# Nanobody mutations at an interface with TnpB

The target was the transposition regulatory protein TnpB from Bacillaceae.

Target sequence: MSIQQHHIHDELGFHERLQQELSTYTEKIIHEDGSVTTNVVQNPYFLVNDTWNVNVIGTIPNFKEQFSNYKQRAKNIRFEVKSPSVNLEIKYVWYNKLFRDEWTLTSAFVGQTSHLRKLTAFLNEKYPSLHSLLDLEIEKAEREWMFWLSENGVQTQSTQQHIPEFDSH

Starting nanobody, numbered sequentially along the chain: QVQLQESGGGLVQAGGSLRLSCAASGSISSFYVIGWYRQAPGKEREFVAAITSRGRKIYRDSVKGRFTISRDNAKNTVYLQMNSLKPEDTAVYYCAALDSEESVEYDYWGQGTQVTVSS

The predicted pose of the binder on its target:
């Protein structure tokens, strides 16, 4: 048995780690005495669904305050990348941005939906058989992305138009 | 009030097979998601497989091709067929059910069934 085969059996695969991450979330409970309890909650919603509804996400304690002020009740995030493994990666990027407080509900459900739609169309047209975003030659892929945007009548003035990168934290 | 009861665990040699059952006191066709989780001593509970009300099946990558989730609405039971078992599959296996697509947390958990895979 080769060393490679042994390591495969002993390690979580990259996509397996993403599946585990998407199957849970961490909530913080701040008690009256100022102490903080953190809990890991088993949550199938993000893993099993390729459409995320703002009303469902608004039930999660992490987002209740934001959601109480949120005026649009029919918004969805739709993950429609044809490659299932890349679709999982894109879902993880959006999930991570939401749960690490980098995006508000408004940003995720309104501000970022155009970016996701365009990125999805680009990946489905130019990289339909891609197995992972990590397999991209980033500078080449970003030049192709910027060219694709210009061909589709999109002004390329925002840093929001970058291909997502994975962040350990 | 719904109750979930797992069965079918036991001791098996590596390479062997087991079939876990999750019997529900309520109709399984009314649940949005039914999933299997496992937990080994000193480790976090981890996702194994899930089946949705529409029949979509999702698997942890390390079990895909070896494990099959299915349901039998007439028997009100969800199954996890586990083939080509490995020592790293050793854990307590839990069945869980999510009642509504409008909720994010599992509503019901079973008590668990032990699976032990020996070399």
């Amino acid at each position: 048995m080769s060393i490679q085969q042994h390591h495969i059996h002993d390690e979580l695969g990259f996509h397996e780690r993403l599946q585990q991450e998407l199957s849970t979330y961490t909530e913080k409970i701040i008690h009256e005495d100022g102490s903080v309890t953190t809990n890991v909650v088993q949550n199938p919603y993000f893993l099993v669904n390729d459409t995320w509804n703002v009303n469902v996400i608004g039930t999660i304690p992490n987002f209740k305050e934001q959601f109480s002020n949120y005026k649009q009740r029919a918004k969805n995030i739709r993950f429609e990348v044809k490659s299932p493994s890349v679709n999982l990666e894109i879902k993880y990027v959006w999930y991570n941005k939401l749960f690490r407080d980098e995006w508000t509900l408004t940003s995720a459900f309104v501000g970022q939906t155009s970016h996701l739609r365009k990125l999805t169309a680009f990946l489905n047209e130019k990289y339909p058989s891609l197995h992972s975003l990590l397999d991209l030659e980033i500078e080449k892929a970003e030049r192709e992305w910027m060219f694709w945007l210009s061909e589709n009548g999109v002004q390329t003035q925002s840093t929001q138009q970058h291909i997502p990168e994975f962040d350990s934290h | 009030q719904v109750q979930l009861q797992e069965s079918g665990g036991g001791l098996v040699q590596a390479g062997g097979s087991l079939r876990l059952s999750c019997a529900a006191s309520g109709s399984i066709s009314s649940f949005y998601v039914i999933g299997w989780y496992r937990q080994a001593p000193g480790k976090e509970r981890e996702f194994v497989a899930a089946i949705t009300s529409r029949g979509r099946k999702i698997y942890r990558d390390s079990v895909k091709g070896r494990f099959t989730i299915s349901r039998d609405n007439a028997k009100n039971t969800v199954y996890l067929q586990m083939n080509s078992l490995k020592p790293e599959d050793t854990a307590v296996y839990y069945c869980a059910a999510l009642d509504s697509e409008e909720s994010v947390e599992y509503d019901y958990w079973g008590q668990g069934t032990q699976v032990t895979v020996s070399s």

All structures and binding effects described here were computed, not measured, and however plausible they remain predictions.

## CDR3 and CDR1

The first variant, Y106D, was predicted to bind more weakly than the starting nanobody, which remained the baseline. Tyr106, in the binder's CDR3, had rested against target Gln42 and Pro44. The variant could not be placed reliably, but a short, charged aspartate was probably a poor substitute for a broad ring against proline.

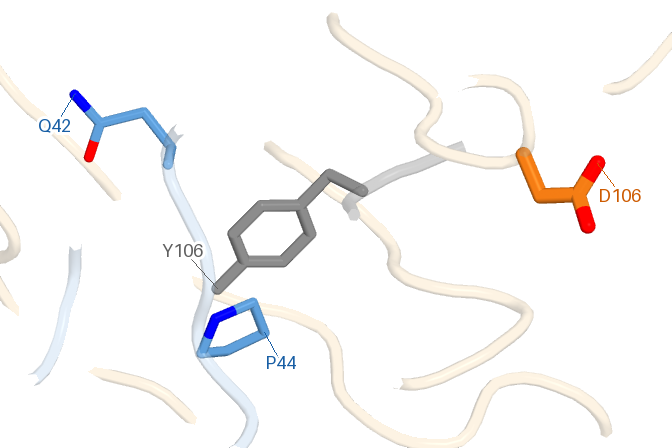
Y106D is overlaid on the baseline pose beside target Gln42 and Pro44, with the old side chain gray, the new one orange and target residues blue. Throughout, dashed lines are the polar contacts of just the one model drawn; some don't hold up in repeat predictions, and the text doesn't count them.

V104T was expected to reduce affinity sharply. Binder Val104, also in CDR3, had nestled among target Tyr25, Tyr45 and Ile60, and no dependable binding mode emerged with threonine. The two side chains are nearly the same shape, with a hydroxyl in place of one methyl, so the likely cost was burying a polar group in a hydrophobic pocket.

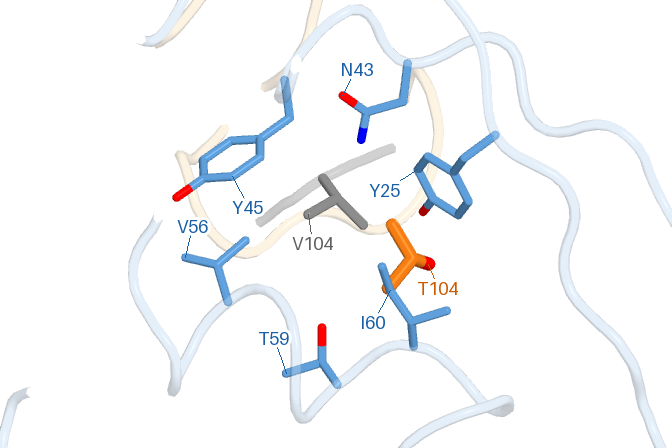
V104T is shown among target residues including Tyr25, Tyr45 and Ile60.

The double mutant Y32F/V104T was predicted to bind far more weakly, and its position on the target was uncertain. It removed the hydroxyl through which CDR1 Tyr32 had hydrogen-bonded to target Asn49, although the threonine alone had already been enough for a large loss.

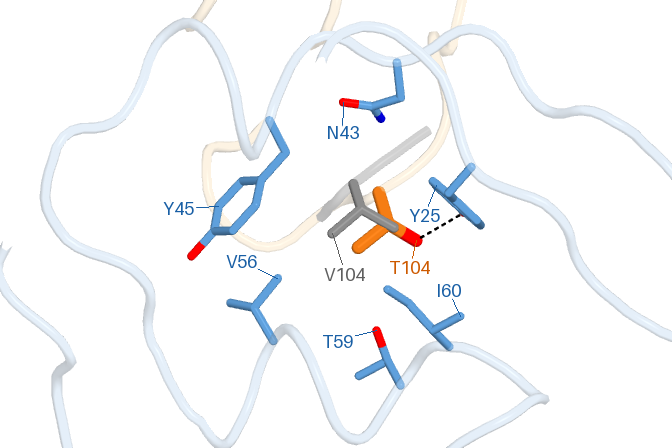
The V104T mutation of Y32F/V104T is shown with target Tyr25, Tyr45, Ile60 and their neighbors.

On its own, Y32F left predicted affinity about unchanged and was not kept. Phenylalanine only grazed target Asn49, where tyrosine had made a hydrogen bond. That bond apparently contributed little, perhaps because water could satisfy the asparagine just as well.

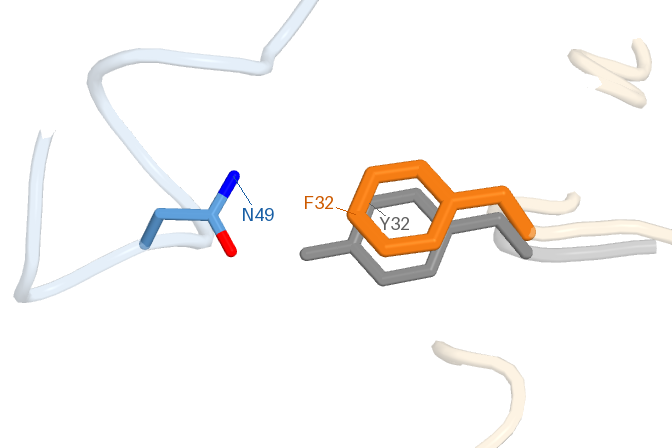
Y32F is shown next to target Asn49.

With V33I/V104D, the nanobody was expected to bind more weakly. CDR1 Val33 had made only glancing contact with target Val48, whereas binder Val104 occupied the hydrophobic pocket. A carboxylate there was a plausible liability, but the mutations were not separated and the complex was poorly defined. The contacts did not explain why the loss was smaller than with threonine.

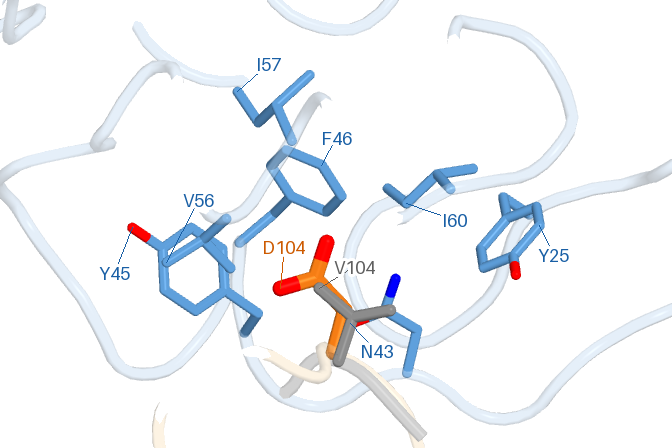
V104D is overlaid on the baseline pose among target residues including Tyr25, Tyr45 and Ile60.

## CDR2 and CDR3 near target Val48 and Val56

T52I was predicted to bind more tightly, and it became the new baseline. In CDR2, Thr52 had made no lasting contact with the target, whereas isoleucine settled against target Val48. A salt bridge between binder Arg56 and target Asp50 disappeared at the same time, suggesting that the added hydrophobic contact was worth more than that ion pair.

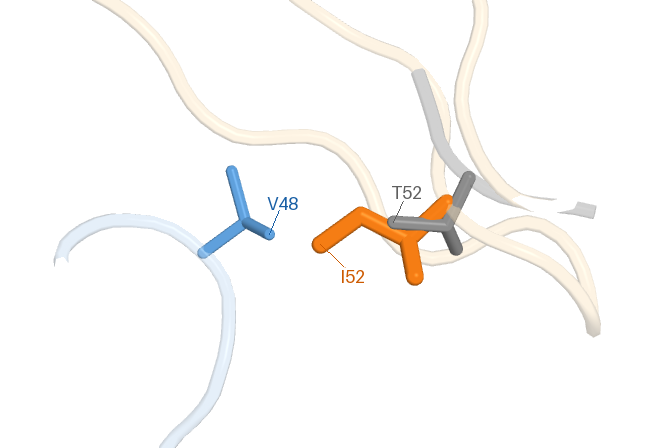
T52I is shown beside target Val48.

Adding E102D made no appreciable difference to expected affinity, so the baseline stayed as it was. Glutamate and aspartate at this CDR3 position both just brushed target Val56, and shortening the side chain preserved its charge.

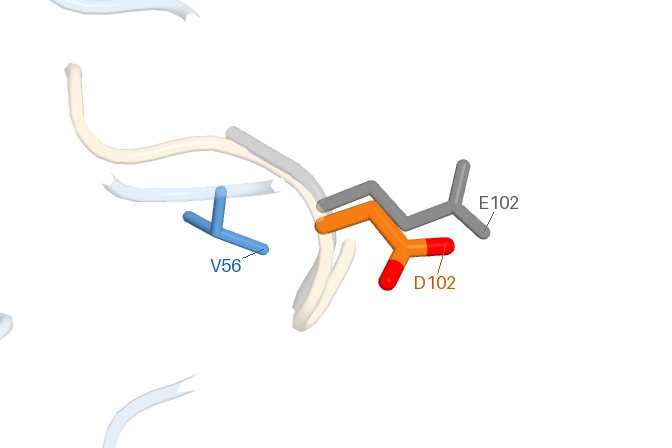
E102D is shown beside target Val56.

V104T, now on the Ile52 background, was predicted to bind much more weakly. In this baseline, binder Val104 lay against target Tyr25, Tyr45 and Ile60 and made a backbone hydrogen bond to target Asn43. Threonine again gave no trustworthy arrangement, so the extra CDR2 contact did not seem to offset a polar group in the pocket.

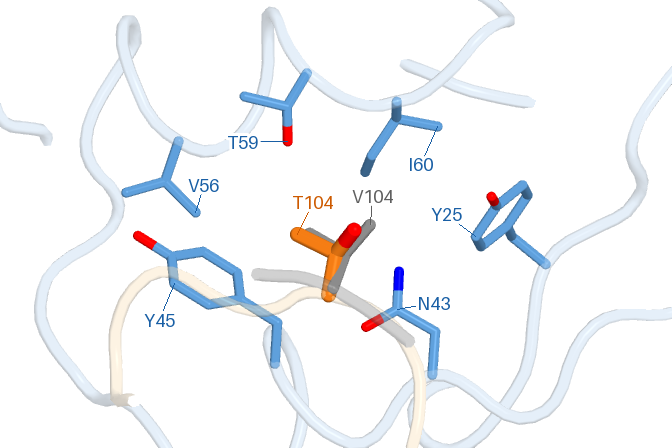
V104T is shown with target residues including Tyr25, Asn43, Tyr45 and Ile60.

I52F was expected to reduce affinity greatly. Binder Ile52 had fitted against target Val48, while the phenylalanine variant could not be positioned with confidence. Taken with threonine, this suggested a site that suits a medium-sized aliphatic group and has too little room for a rigid ring.

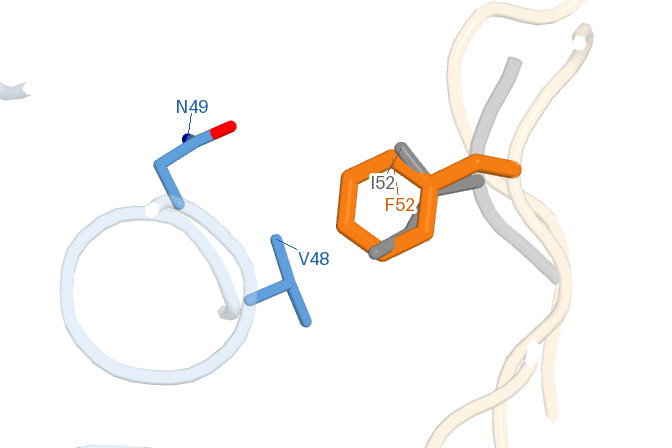
I52F is overlaid on the baseline pose near target Val48 and Asn49.

## Around target Gln42, Asn43 and Pro44

For Y59H/Y106L, the prediction was weaker binding. The binder's CDR2 Tyr59 had shared a backbone hydrogen bond with target Gln19, and its Tyr106 had covered target Gln42, Asn43 and Pro44. A backbone bond can survive a side-chain change, while leucine offers less flat surface than tyrosine. Without a reliable structure or the single mutants, however, neither change could be blamed.

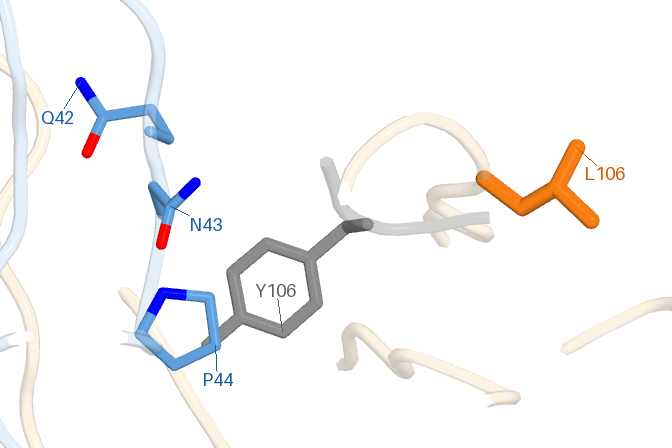
Y106L is overlaid on the baseline pose against target Gln42, Asn43 and Pro44.

L98A/E102D was expected to enhance affinity substantially, and both mutations joined T52I in the baseline. In CDR3, Leu98 and Glu102 had only skimmed target Pro44 and Val56, respectively, but Ala98 and Asp102 packed against them. Binder Ser62 gained a backbone hydrogen bond with target Glu16, and the backbone bond of binder Val104 moved from target Asn43 to Tyr25.

Closer contact from two smaller side chains suggested that the loop had settled nearer the target. Since E102D alone had been neutral, the gain probably required L98A, either by itself or together with the aspartate.

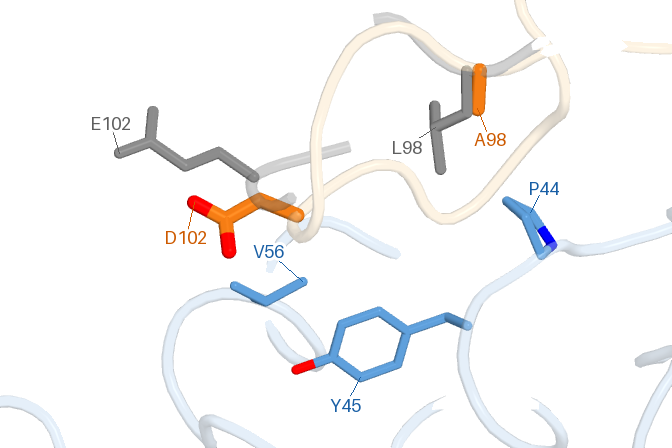
L98A and E102D are shown with target Pro44, Tyr45 and Val56.

Against this baseline, I58P/Y106R was predicted to bind far more weakly. CDR2 Ile58 had leaned on target Val48, and binder Tyr106 on target Gln42 through Pro44. No convincing complex emerged. Proline may have distorted the CDR2 backbone, and flexible, charged arginine may have replaced the ring poorly, but their effects could not be separated.

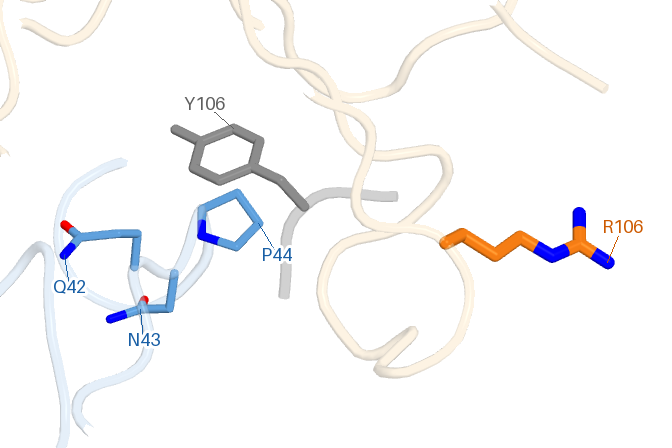
Y106R is overlaid on the baseline pose beside target Gln42, Asn43 and Pro44.

V33A/Y106W was expected to bind about as tightly as the baseline and was not carried forward. Binder Val33 had by now come to rest on target Pro44, a contact that alanine gave up. Tryptophan covered target Gln42, Asn43 and Pro44 as tyrosine had. Another large aromatic thus seemed acceptable at position 106, although opposing effects of the two mutations could have cancelled.

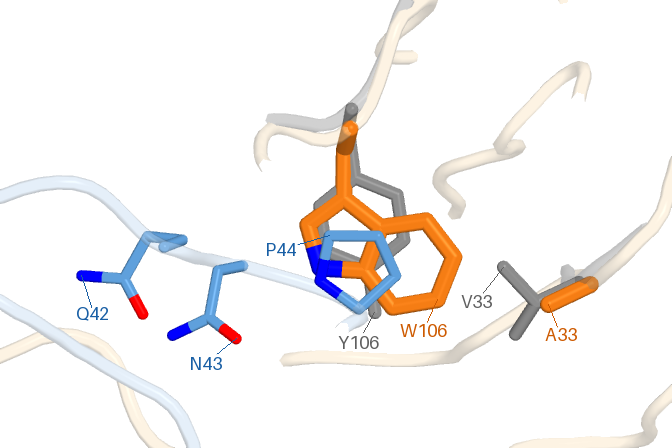
V33A and Y106W are shown with target Gln42, Asn43 and Pro44.

S103W brought a steep fall in predicted affinity. In CDR3, Ser103 had lain just within reach of target Pro44 and Tyr45. The variant's placement was unresolved, but so bulky a residue may have crowded the loop and unseated the neighboring Val104.

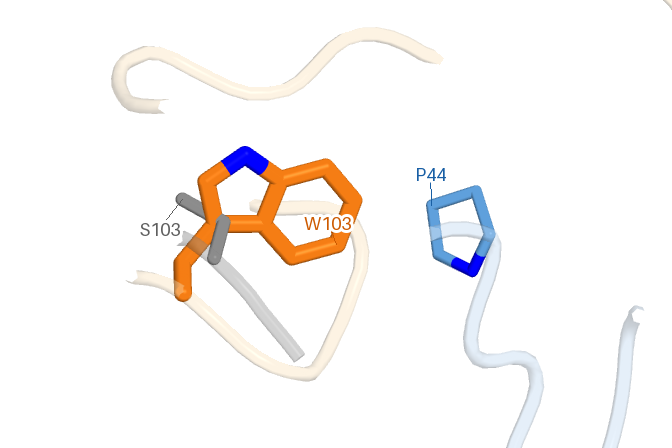
S103W is shown near target Pro44.

The pair R56L/Y106H was predicted to bind much more weakly, with no well-defined complex. CDR2 Arg56 had donated a hydrogen bond to the backbone of target Val48, which a leucine side chain cannot do. Histidine offered a smaller, more polar ring than binder Tyr106 had laid over target Gln42 through Pro44. Either change, or both, could have been responsible.

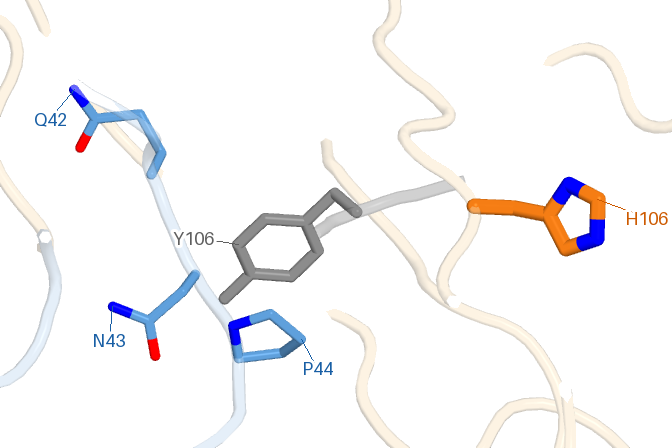
Y106H is overlaid on the baseline pose next to target Gln42, Asn43 and Pro44.

## Near target Glu27, Asn49 and Val56

With E105W, expected affinity was essentially unchanged, and the baseline was retained. CDR3 Glu105 had packed against target Val41 while sitting close to the like charge of target Glu27. Tryptophan removed that charge but only lightly touched target Tyr25 and Val41 through Pro44. Any relief from repulsion may have been offset by looser packing.

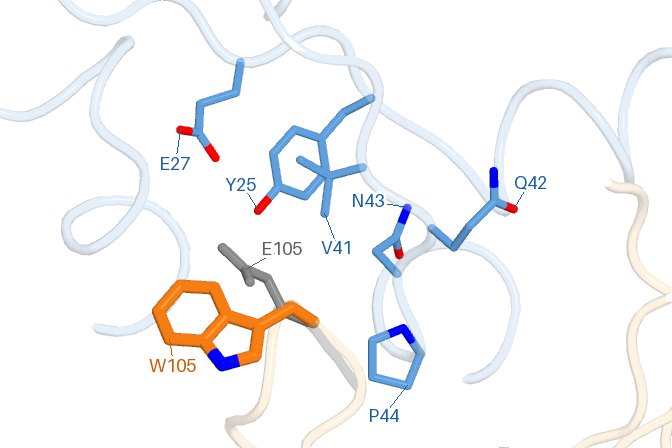
E105W is shown with target Tyr25, Glu27 and Val41 through Pro44.

Y32L/D102M was expected to reduce affinity severely. Binder Tyr32 had hydrogen-bonded to target Asn49, and binder Asp102 had rested on target Val56, but the variant's contacts could not be established. Since Y32F had been tolerated earlier, losing that hydrogen bond seemed an insufficient explanation. Loss of the ring or a change in the shape of CDR3 remained possible.

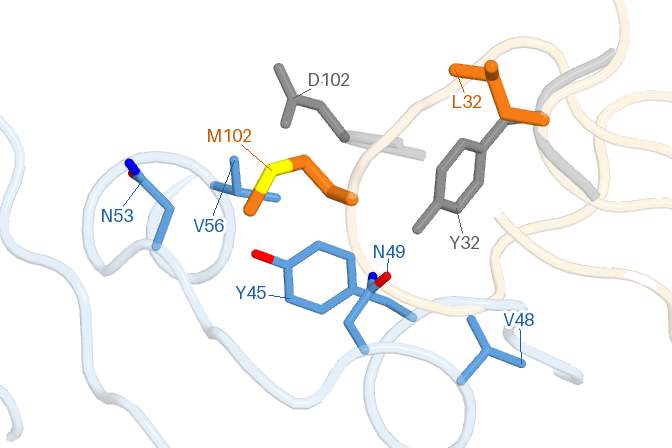
Y32L and D102M are overlaid on the baseline pose with target residues including Asn49 and Val56.

## The interface as a whole

The best design was T52I/L98A/E102D. It was predicted to bind far more tightly than the starting nanobody, with moderate confidence in the modelled interface.

Final sequence: QVQLQESGGGLVQAGGSLRLSCAASGSISSFYVIGWYRQAPGKEREFVAAIISRGRKIYRDSVKGRFTISRDNAKNTVYLQMNSLKPEDTAVYYCAAADSEDSVEYDYWGQGTQVTVSS

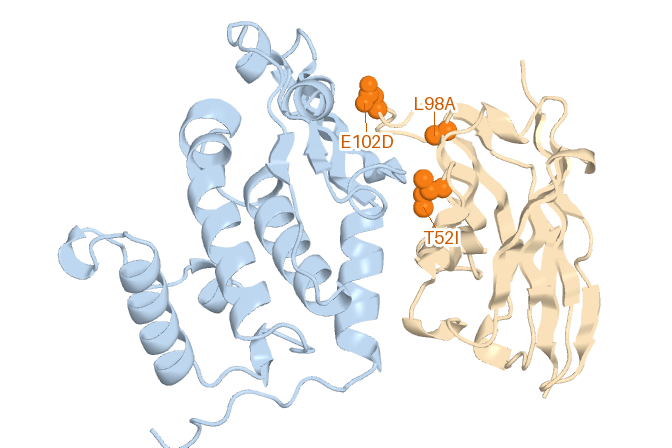
The final complex is shown with the target pale blue, the binder pale orange and the side chains changed by T52I/L98A/E102D as orange spheres.

The predictions favored compact nonpolar side chains at the target's hydrophobic patches. Binder Val104 suited the pocket by target Tyr45 and Ile60, and binder Ile52 joined Ile58 against target Val48. In CDR3, the short pair Ala98 and Asp102 was favored against target Pro44 and Val56, while a large aromatic at binder position 106 appeared best over target Gln42 through Pro44.

The modelled interface also drew on the binder's framework. Its Arg45, Phe47 and Arg60 through Ser62, with CDR2 Tyr59, made polar contacts along the target helix bearing Glu16, Gln19 and Gln20. Those framework residues were never varied, so their side-chain preferences remained untested.

The predictions argued against polar or charged residues at binder position 104, aspartate at 106, and bulky rings at 52 or 103. They favored a close fit of modestly sized side chains over simply adding bulk.